The difficulty at this site was its mixed chemistry. One side was a helical surface with a greasy groove, which rewards close-fitting, water-shy side chains. Beside it ran a loop crowded with aspartate and glutamate, which rewards positive charge and hydrogen bonding but repels negative charge. A binder had to satisfy both at once, with neighbouring loops.

The target was a DUF402 domain-containing protein from Streptomyces, possibly one domain of it. The binder was a nanobody, whose three variable loops (CDR1, CDR2 and CDR3) made most of the contacts. Every structure and every change in binding described here was computed by a model judging predicted interfaces, not measured, so whether any of these designs really binds is unknown.

Target sequence: MTDRPMELRGFAAALAVRLPGTWTSHYHQHAAYPEQFALGNRVWDLGHVHWAVTQFVLRHDAELNGSHGQRLYVIERPLKPGQFLVTPLQPSVEIDYFDDVDEPSGIAVPGDPARAAAAVARRLLPRYQHALAAVRRNSPTARTGQPAPSTRNTLPLADGLPTRPSSGHAPYLR

Starting binder: DVQLQASGGGSVQAGGSLRLSCVASQNLSIGYYLGWYRQVPGSQRERVALIQTFTITYAGSVEGRFTISRDNAKNSIYLQMNNLKPEDSAVYYCRAQRSRSYWGQGTQVTVSS

Folding the sequences together gives this model.
Amino acid sequence: MTDRPMELRGFAAALAVRLPGTWTSHYHQHAAYPEQFALGNRVWDLGHVHWAVTQFVLRHDAELNGSHGQRLYVIERPLKPGQFLVTPLQPSVEIDYFDDVDEPSGIAVPGDPARAAAAVARRLLPRYQHALAAVRRNSPTARTGQPAPSTRNTLPLADGLPTRPSSGHAPYLR
Amino acid sequence: DVQLQASGGGSVQAGGSLRLSCVASQNLSIGYYLGWYRQVPGSQRERVALIQTFTITYAGSVEGRFTISRDNAKNSIYLQMNNLKPEDSAVYYCRAQRSRSYWGQGTQVTVSS
């Protein structure tokens, strides 16, 4: 009984109550593959976790919401039963404000929520909070005290249709 | 460092088409946000199109006329521009962004009436 990996919903809830500060967990069961795109598009780790969300059909994911707009994304680690990936989500600002900010990488964590929380607090949160502060300082409001001039009148095309990878990519979407 | 080489600009009459290309010095298949920007001298640089993980975004002034695409085997990004208008005249820059931004040198597009 205790030998089974914790399910994502329970793991996310257990992680949220163990992280420093106040966090809530939100579990999402995907009825269809495009439902993964809403949070997957905001994954700040543009390496391993980006690979995970673009190469696999996840069928569910979870989000942890903390104070001051902090958001973490939690999924089962593809091909590694019993492990999870935890990564920051990008703040909802223009992509230009991410210039010269090192993206905070996600981490793989064990299925034990106490060990996972310790790893997230030690290895992820400091880098995430530093990166988040840097993006906010790049904001025209934070840097100059003035609102950013509008240079766009287009909304994102967030319907979840990815650009098909070239012939050099492994197939990953069905 | 990633180096980007933009090409395909030129002069065209209104209503015409051009295809811009941007070739990267290394593989862009993992983790880069890819975009095209344009700038008229004396104005702020405007984002024209952006590829993120699962979304493509266009400036409202070009939506329906421009299409951004990528070919990862050729390390290339493209901007197909149809039904061009004089107000589309600008220098067009490609951009690849991960933690740092890398910019192409620009390619001039001139659309005459």
């Amino acid at each position: 009984m205790t030998d089974r990996p914790m399910e994502l919903r329970g793991f996310a809830a257990a992680l949220a109550v163990r992280l420093p500060g106040t966090w809530t967990s939100h579990y999402h069961q995907h009825a269809a593959y495009p439902e993964q795109f809403a949070l997957g598009n905001r994954v700040w780790d543009l390496g391993h976790v980006h690979w995970a969300v673009t190469q696999f059909v996840l069928r569910h994911d979870a989000e942890l919401n903390g104070s001051h707009g902090q958001r973490l994304y939690v999924i089962e680690r593809p091909l590694k039963p019993g492990q999870f990936l935890v990564t920051p989500l990008q703040p909802s600002v223009e992509i230009d404000y991410f210039d010269d900010v090192d993206e905070p990488s996600g981490i793989a964590v064990p299925g034990d929520p106490a060990r996972a929380a310790a790893a997230v607090a030690r290895r992820l949160l400091p880098r995430y909070q530093h990166a988040l502060a840097a993006v906010r300082r790049n904001s025209p409001t934070a840097r100059t005290g003035q609102p950013a001039p509008s240079t766009r009148n287009t909304l994102p095309l967030a319907d979840g249709l990815p650009t098909r990878p070239s012939s050099g990519h492994a197939p990953y979407l069905r | 460092d990633v180096q980007l080489q933009a090409s395909g600009g030129g002069s065209v009459q209104a209503g015409g088409s051009l295809r811009l290309s941007c070739v990267a010095s290394q593989n862009l298949s993992i983790g880069y946000y890819l975009g095209w920007y344009r700038q008229v001298p004396g104005s702020q640089r405007e984002r024209v199109a952006l590829i993120q993980t699962f979304t493509i975004t266009y400036a409202g002034s070009v939506e329906g006329r421009f299409t951004i695409s990528r070919d990862n085997a050729k390390n290339s990004i493209y901007l197909q521009m149809n039904n061009l208008k004089p107000e589309d005249s600008a220098v067009y820059y490609c951009r690849a962004q991960r933690s740092r931004s890398y910019w192409g040198q620009g390619t001039q597009v001139t659309v005459s009436s």

Residues are numbered sequentially along each chain, so the nanobody numbers do not follow antibody schemes. In the starting model, CDR2 lay along the target's helices, around Phe37, Asn41 and Val53. CDR3 faced the acidic stretch from Asp96 to Glu103, and CDR1 reached Leu46, Gln90 and Ile95 between them. Each round tried one mutation on the incumbent, the best design so far, and the mutation was kept only if predicted binding improved.

### Round 1: F54I

F54I, in CDR2, was predicted to be very harmful, and the starting design remained the incumbent. Phe54 had nestled among the target's Phe37, Gly40, Asn41, Val53 and Thr54, while its backbone hydrogen-bonded to Asn41. With isoleucine the model reached no placement it could trust, so no new contacts can be read. Probably the smaller side chain, lacking an aromatic ring, filled the groove less well.

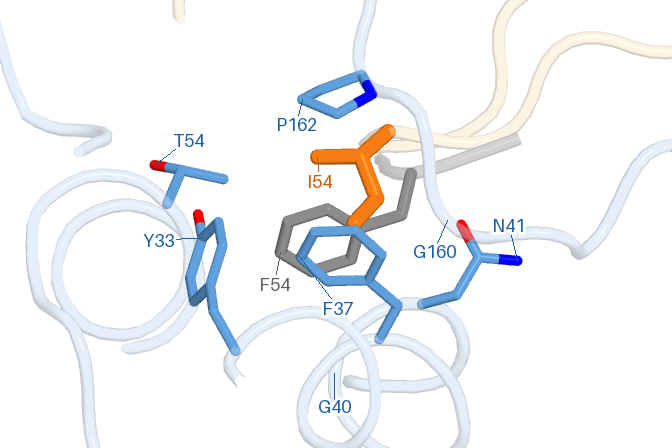
The binder's F54I mutation, with the old side chain gray, the new one orange and target residues including Phe37, Gly40, Asn41 and Thr54 blue. Each close-up shows one of several predicted models, with close polar atoms joined by dashes; the text follows the consensus of the predictions, so the two can differ.

### Round 2: R95V

R95V, in CDR3, greatly reduced predicted binding, and the incumbent stood. Arg95 had formed salt bridges with the target's Asp96 and Asp99. The valine version gave no dependable pose, but valine carries no charge, so the likeliest loss was that pairing with the two acids.

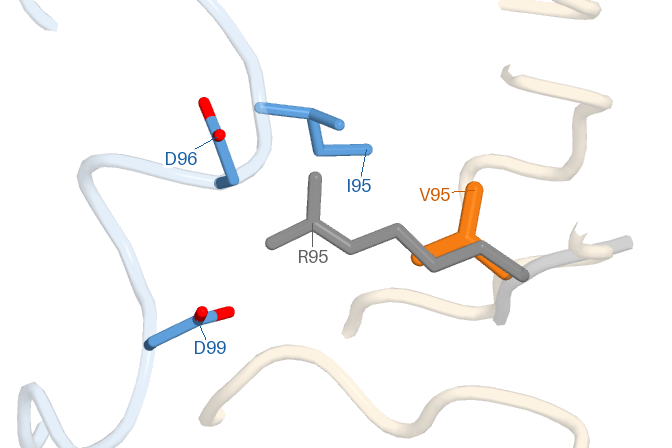
The binder's R95V mutation near the target's Ile95, Asp96 and Asp99.

### Round 3: S101R

S101R, also in CDR3, was predicted to bind more weakly, and it was dropped. Ser101 had hydrogen-bonded to the target's Asp99. Positive charge might seem welcome beside an aspartate, yet the model could not place the arginine with confidence. Its much greater size may have been the obstacle at a spot that had held a small serine.

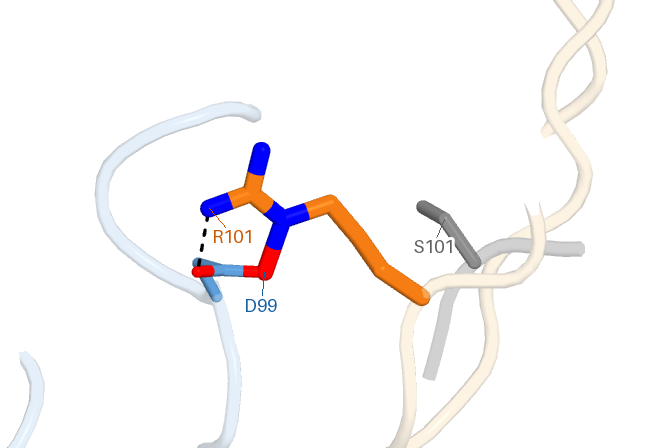
The binder's S101R mutation near the target's Asp99.

### Round 4: T53I

T53I, in CDR2, left predicted binding essentially unchanged, so the incumbent was retained. Thr53 had hydrogen-bonded through its backbone to the target's Asn41 and rested against His50. Isoleucine kept both contacts and added packing on Asn41, although the pose shifted. The swap was presumably tolerated because it preserved the backbone bond and a side chain able to pack.

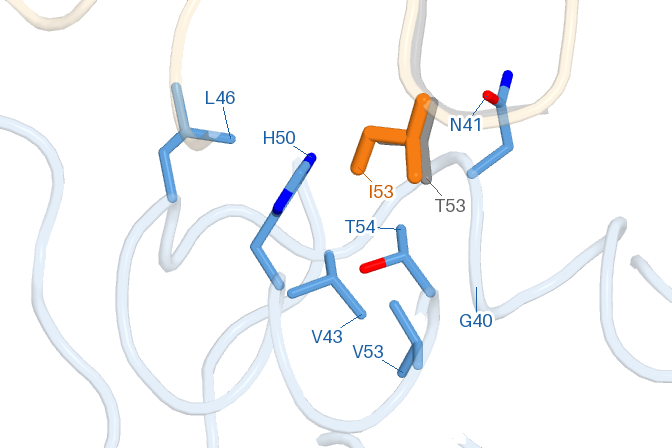
The binder's T53I mutation among target residues including Asn41, His50, Val53 and Thr54.

### Round 5: T53S

T53S, at the same position, was predicted to be very harmful and was not kept. Serine retains threonine's hydroxyl but loses its methyl group, and no reliable pose emerged. Set beside the harmless isoleucine, this suggests that the packing bulk next to Asn41 and His50 mattered more than the hydroxyl.

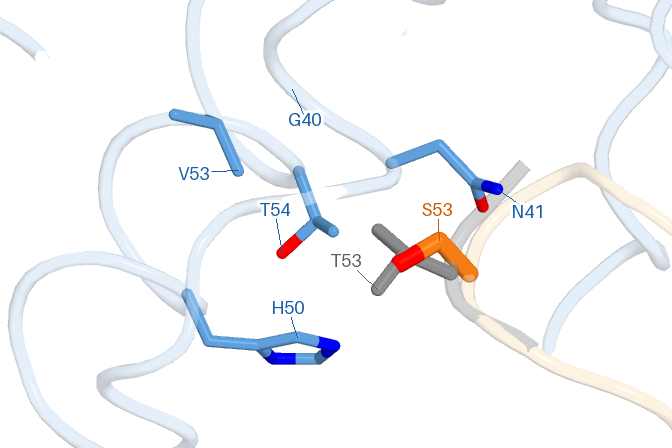
The binder's T53S mutation near the target's Gly40, Asn41, His50, Val53 and Thr54.

### Round 6: S99L

S99L, in CDR3, reduced predicted binding, and the incumbent did not change. Ser99 had shared a backbone-to-backbone hydrogen bond with the target's Asp100 and sat against Asp102. No trustworthy pose was found for leucine. A greasy side chain probably suited this acidic, polar surroundings poorly.

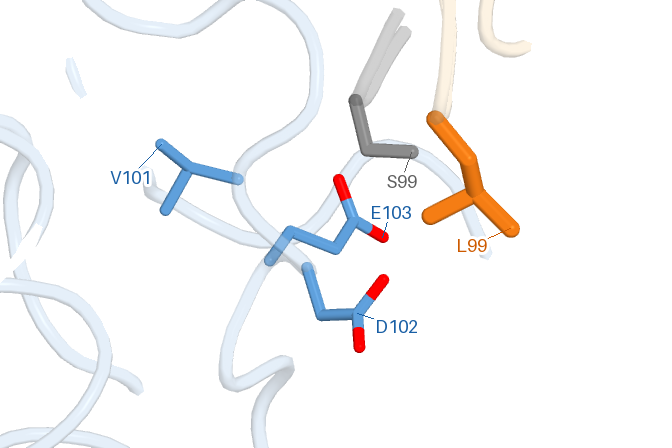
The binder's S99L mutation near the target's Val101, Asp102 and Glu103.

### Round 7: F54R

F54R returned to the CDR2 phenylalanine and was predicted to bind more weakly, so Phe54 stayed. Again the model offered no confident placement. Arginine is long enough to reach across the groove, but its charge was probably a poor exchange for an aromatic ring packed against Phe37 and Val53.

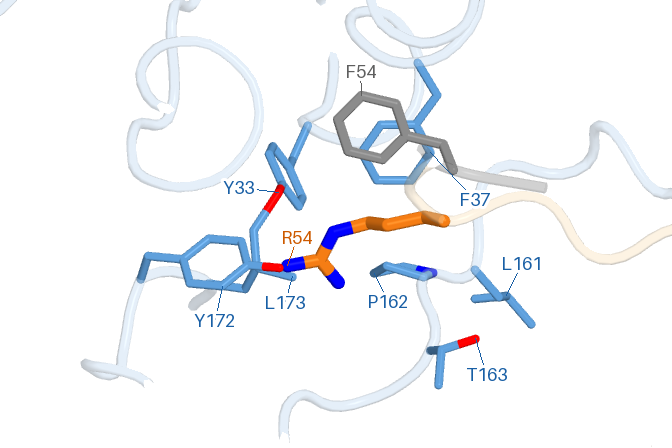
The binder's F54R mutation with target residues including Tyr33, Phe37, Pro162 and Tyr172.

### Round 8: Y33T

Y33T, in CDR1, was predicted to be harmful, and the incumbent held. Tyr33 had packed on the target's Leu46 and Ile95 and hydrogen-bonded to Gln90. Threonine produced no dependable pose. It is much smaller and has no ring, so it probably could not cover the same surface.

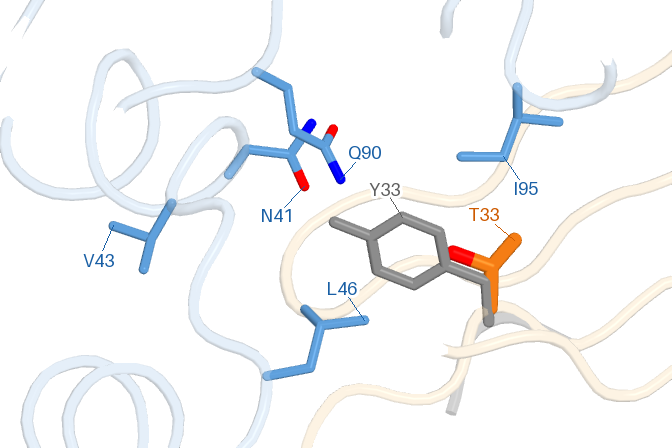
The binder's Y33T mutation near the target's Asn41, Val43, Leu46, Gln90 and Ile95.

### Round 9: I56W

I56W, towards the end of CDR2, greatly reduced predicted binding and was rejected. Ile56 had made a single contact, packing on the target's Leu157. Tryptophan left the model without a settled pose, and the known contacts do not explain why the loss was so large.

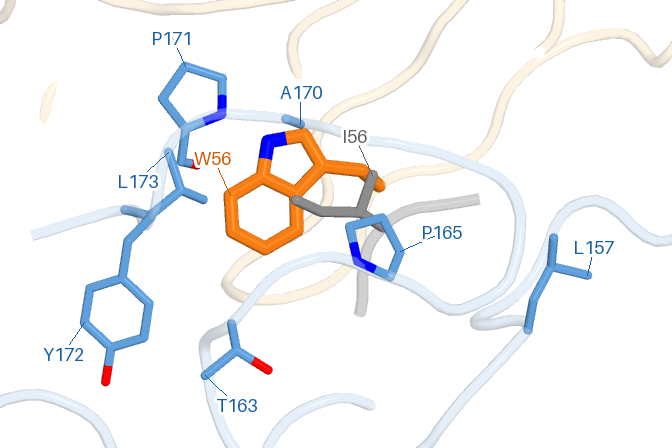
The binder's I56W mutation with target residues including Leu157, Thr163, Pro165 and Tyr172.

### Round 10: I56L

I56L was predicted to be harmless, but as it brought no gain it was not carried forward. Leucine still packed on Leu157, and its backbone now bonded to that of Leu155. Elsewhere, the binder's Thr57 gained a hydrogen bond to Thr154, while Arg98 lost its salt bridge with Glu103. Leucine's similar size and greasiness probably account for the small effect.

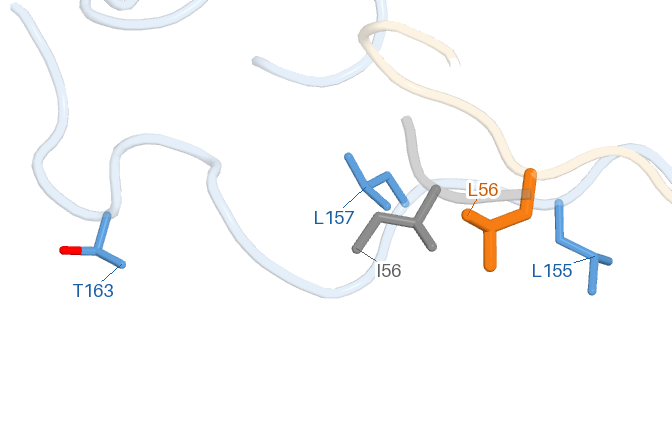
The binder's I56L mutation near the target's Leu155, Leu157 and Thr163.

### Round 11: I56R

I56R also left predicted binding about the same, and the starting design was still the incumbent. The arginine made no steady contact with the target, and the pose shifted. Tyr33 lost its packing on Leu46, and Arg98 lost its salt bridge with Glu103. The contacts do not show why these losses went unpunished.

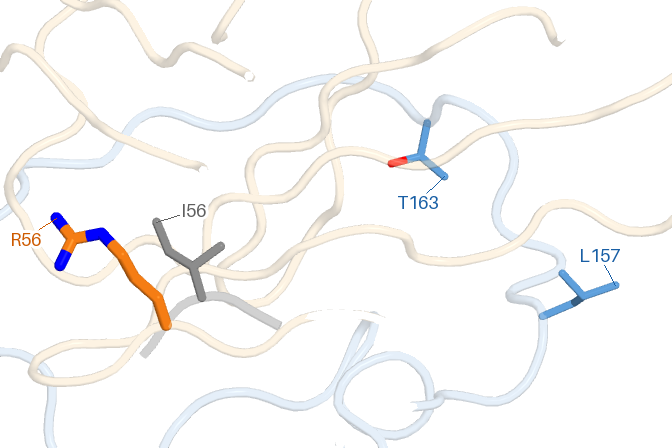
The binder's I56R mutation near the target's Leu157 and Thr163.

### Round 12: S99N

S99N, in CDR3, improved predicted binding and became part of the incumbent. Asparagine kept the backbone bond with Asp100 and the packing on Asp102, and its side chain added a hydrogen bond to the backbone of Glu103. Gln97 also gained packing on Ile95, while Tyr37 lost a hydrogen bond to Asp96. The polar side chain's extra bond is a plausible reason for the gain, and it fits leucine's failure here.

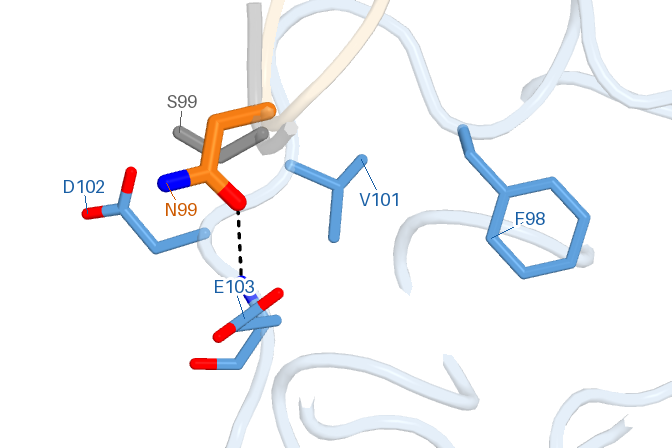
The binder's S99N mutation near the target's Phe98, Val101, Asp102 and Glu103.

### Round 13: Q52E

Q52E, in CDR2, was predicted to be very harmful, so the S99N design stayed the incumbent. Gln52 had only grazed the target's Asn41 and Ile95. Glutamate formed a salt bridge with Arg42, but the pose moved. Arg95 gained packing on Asp96, whereas Thr53 lost its packing on Asn41 and His50, and Arg98 its salt bridge with Glu103. The new charge pair apparently did not make up for what was lost.

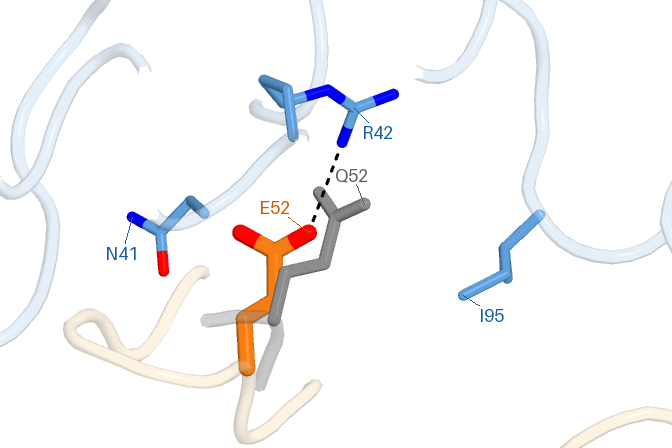
The binder's Q52E mutation near the target's Asn41, Arg42 and Ile95.

### Round 14: I56A

I56A greatly reduced predicted binding and was discarded. In this incumbent, Ile56 packed on Leu157 and shared a backbone-to-backbone hydrogen bond with Leu155. Alanine gave no dependable pose. It has less surface to pack, but arginine had lost the Leu157 contact at no predicted cost, so the contacts do not settle the matter.

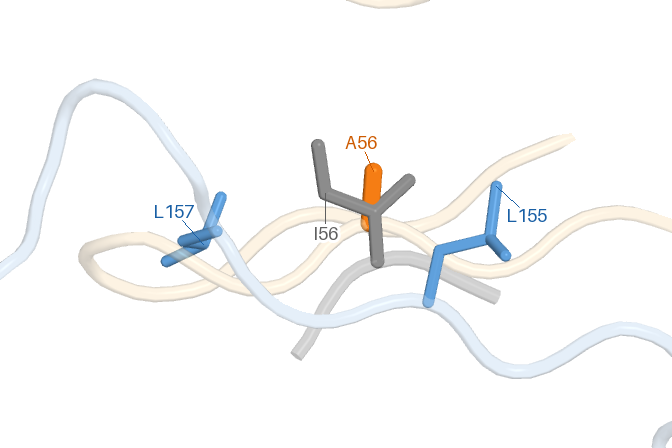
The binder's I56A mutation near the target's Leu155 and Leu157.

### Round 15: G31F

G31F, in CDR1, was predicted to bind more tightly and joined S99N in the incumbent. Phe31 itself made only slight contact with Leu46, much as Gly31 had with Leu46 and His50. The larger change was next door: as the pose shifted, Tyr32 packed on Trp44 and Asp45 and hydrogen-bonded to the backbone of Asp45. In exchange, Tyr33 lost packing on Leu46, and Thr53 on Asn41 and His50. The benefit may therefore have been indirect, through Tyr32.

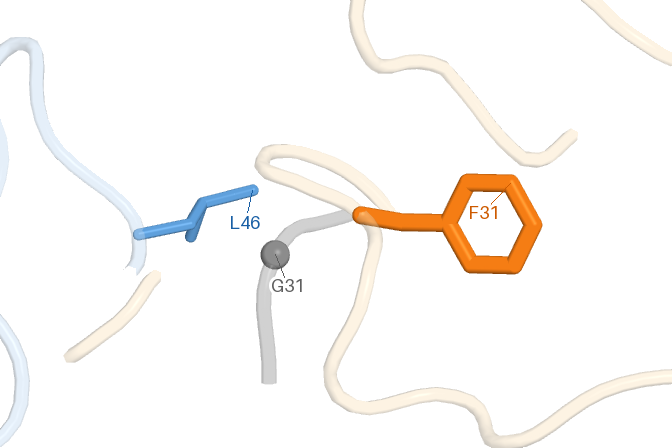
The binder's G31F mutation near the target's Leu46.

### Round 16: S101E

S101E, in CDR3, was predicted to be very harmful, and the incumbent was left as it was. Ser101 had hydrogen-bonded to Asp99 through both backbone and side chain. Glutamate instead sat close to Asp96 and Asp99, and both Arg95 and Gln97 lost packing on Ile95 as the pose shifted. Repulsion between negative charges is the likely cause.

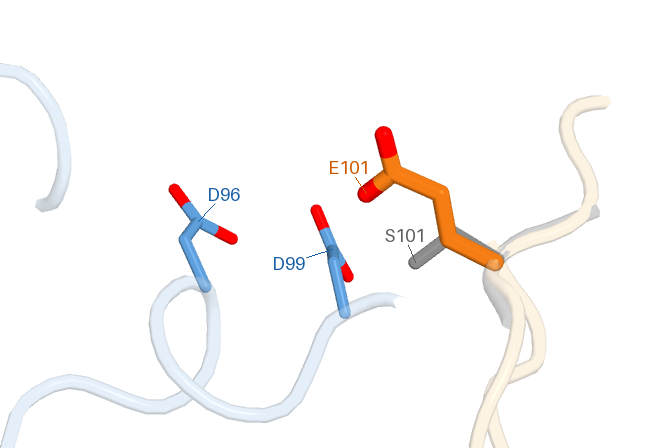
The binder's S101E mutation near the target's Asp96 and Asp99.

### Round 17: Y33W

Y33W, in CDR1, improved predicted binding and was added to the incumbent. Tyr33 had packed on Gln90 and Ile95 and hydrogen-bonded to Gln90. Tryptophan gave up that bond but kept the packing and extended it to Phe98. Arg95 also gained a salt bridge with Asp99, and Gln97 a hydrogen bond to the backbone of Ile95. The larger aromatic surface probably outweighed the lost bond, in keeping with threonine's failure.

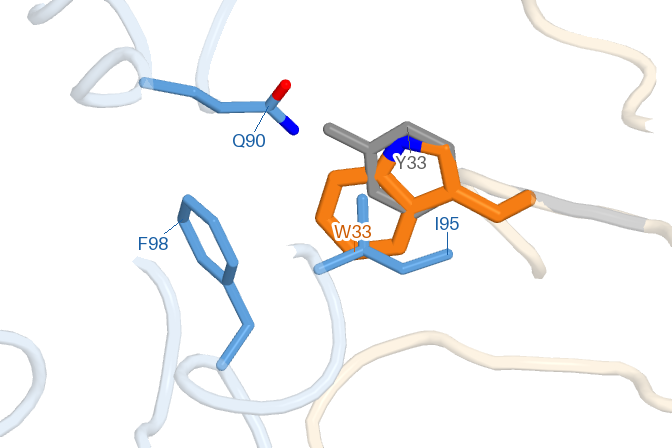
The binder's Y33W mutation near the target's Gln90, Ile95 and Phe98.

### Round 18: I56A

I56A, tried again on the newer incumbent, this time left predicted binding unchanged and was not adopted. Ile56 no longer had a steady contact with the target, so there was probably less to lose. With alanine the pose shifted, and the backbone bonded to that of Leu155. Ile51 gained packing on Leu157, and Thr55 on Phe37 and Thr154.

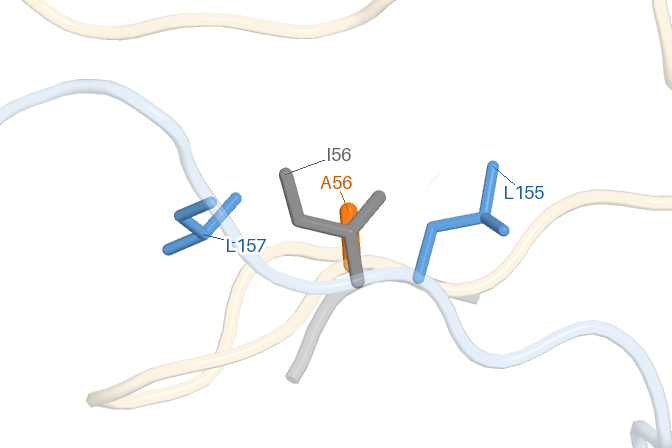
The binder's I56A mutation near the target's Leu155 and Leu157.

### The design that emerged

The best design overall was the incumbent from Round 17, carrying S99N, G31F and Y33W. It was predicted to bind far more tightly than the starting design, and the model was confident of its interface.

Final binder: DVQLQASGGGSVQAGGSLRLSCVASQNLSIFYWLGWYRQVPGSQRERVALIQTFTITYAGSVEGRFTISRDNAKNSIYLQMNNLKPEDSAVYYCRAQRNRSYWGQGTQVTVSS

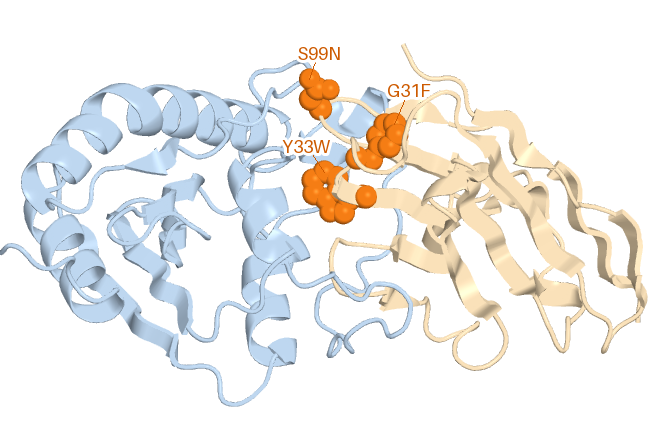
The whole final complex, with the target pale blue, the binder pale orange and the side chains that differ from the start shown as orange spheres.

### What this target wants from a binder

The predictions favor an aromatic anchor in the helical groove. Phe54 packed among Phe37, Gly40, Asn41, Val53 and Thr54, and neither isoleucine nor arginine could replace it. Beside it, position 53 needs enough bulk to pack near His50: threonine and isoleucine served, serine did not.

In CDR1, a broad aromatic at position 33 is favored over Ile95 and Gln90, with tryptophan ahead of tyrosine and threonine behind both. Phenylalanine at position 31 also helped, perhaps by letting Tyr32 reach Trp44 and Asp45.

Against the acidic loop, the predictions favor a positive charge at position 95, facing Asp96 and Asp99, though only valine was tested against it. Position 99 calls for a small polar side chain, asparagine above serine, and not leucine. Position 101 is best left as serine, since both a bulky positive and a negative replacement did harm. Glutamate at position 52 is also to be avoided, despite the salt bridge it formed with Arg42.

Position 56 gives the least certain lesson. Leucine and arginine were harmless, tryptophan was very harmful, and alanine was very harmful in one background yet harmless in another that also carried G31F and Y33W. A verdict on one mutation can depend on the design around it, so it is worth testing again when the incumbent changes.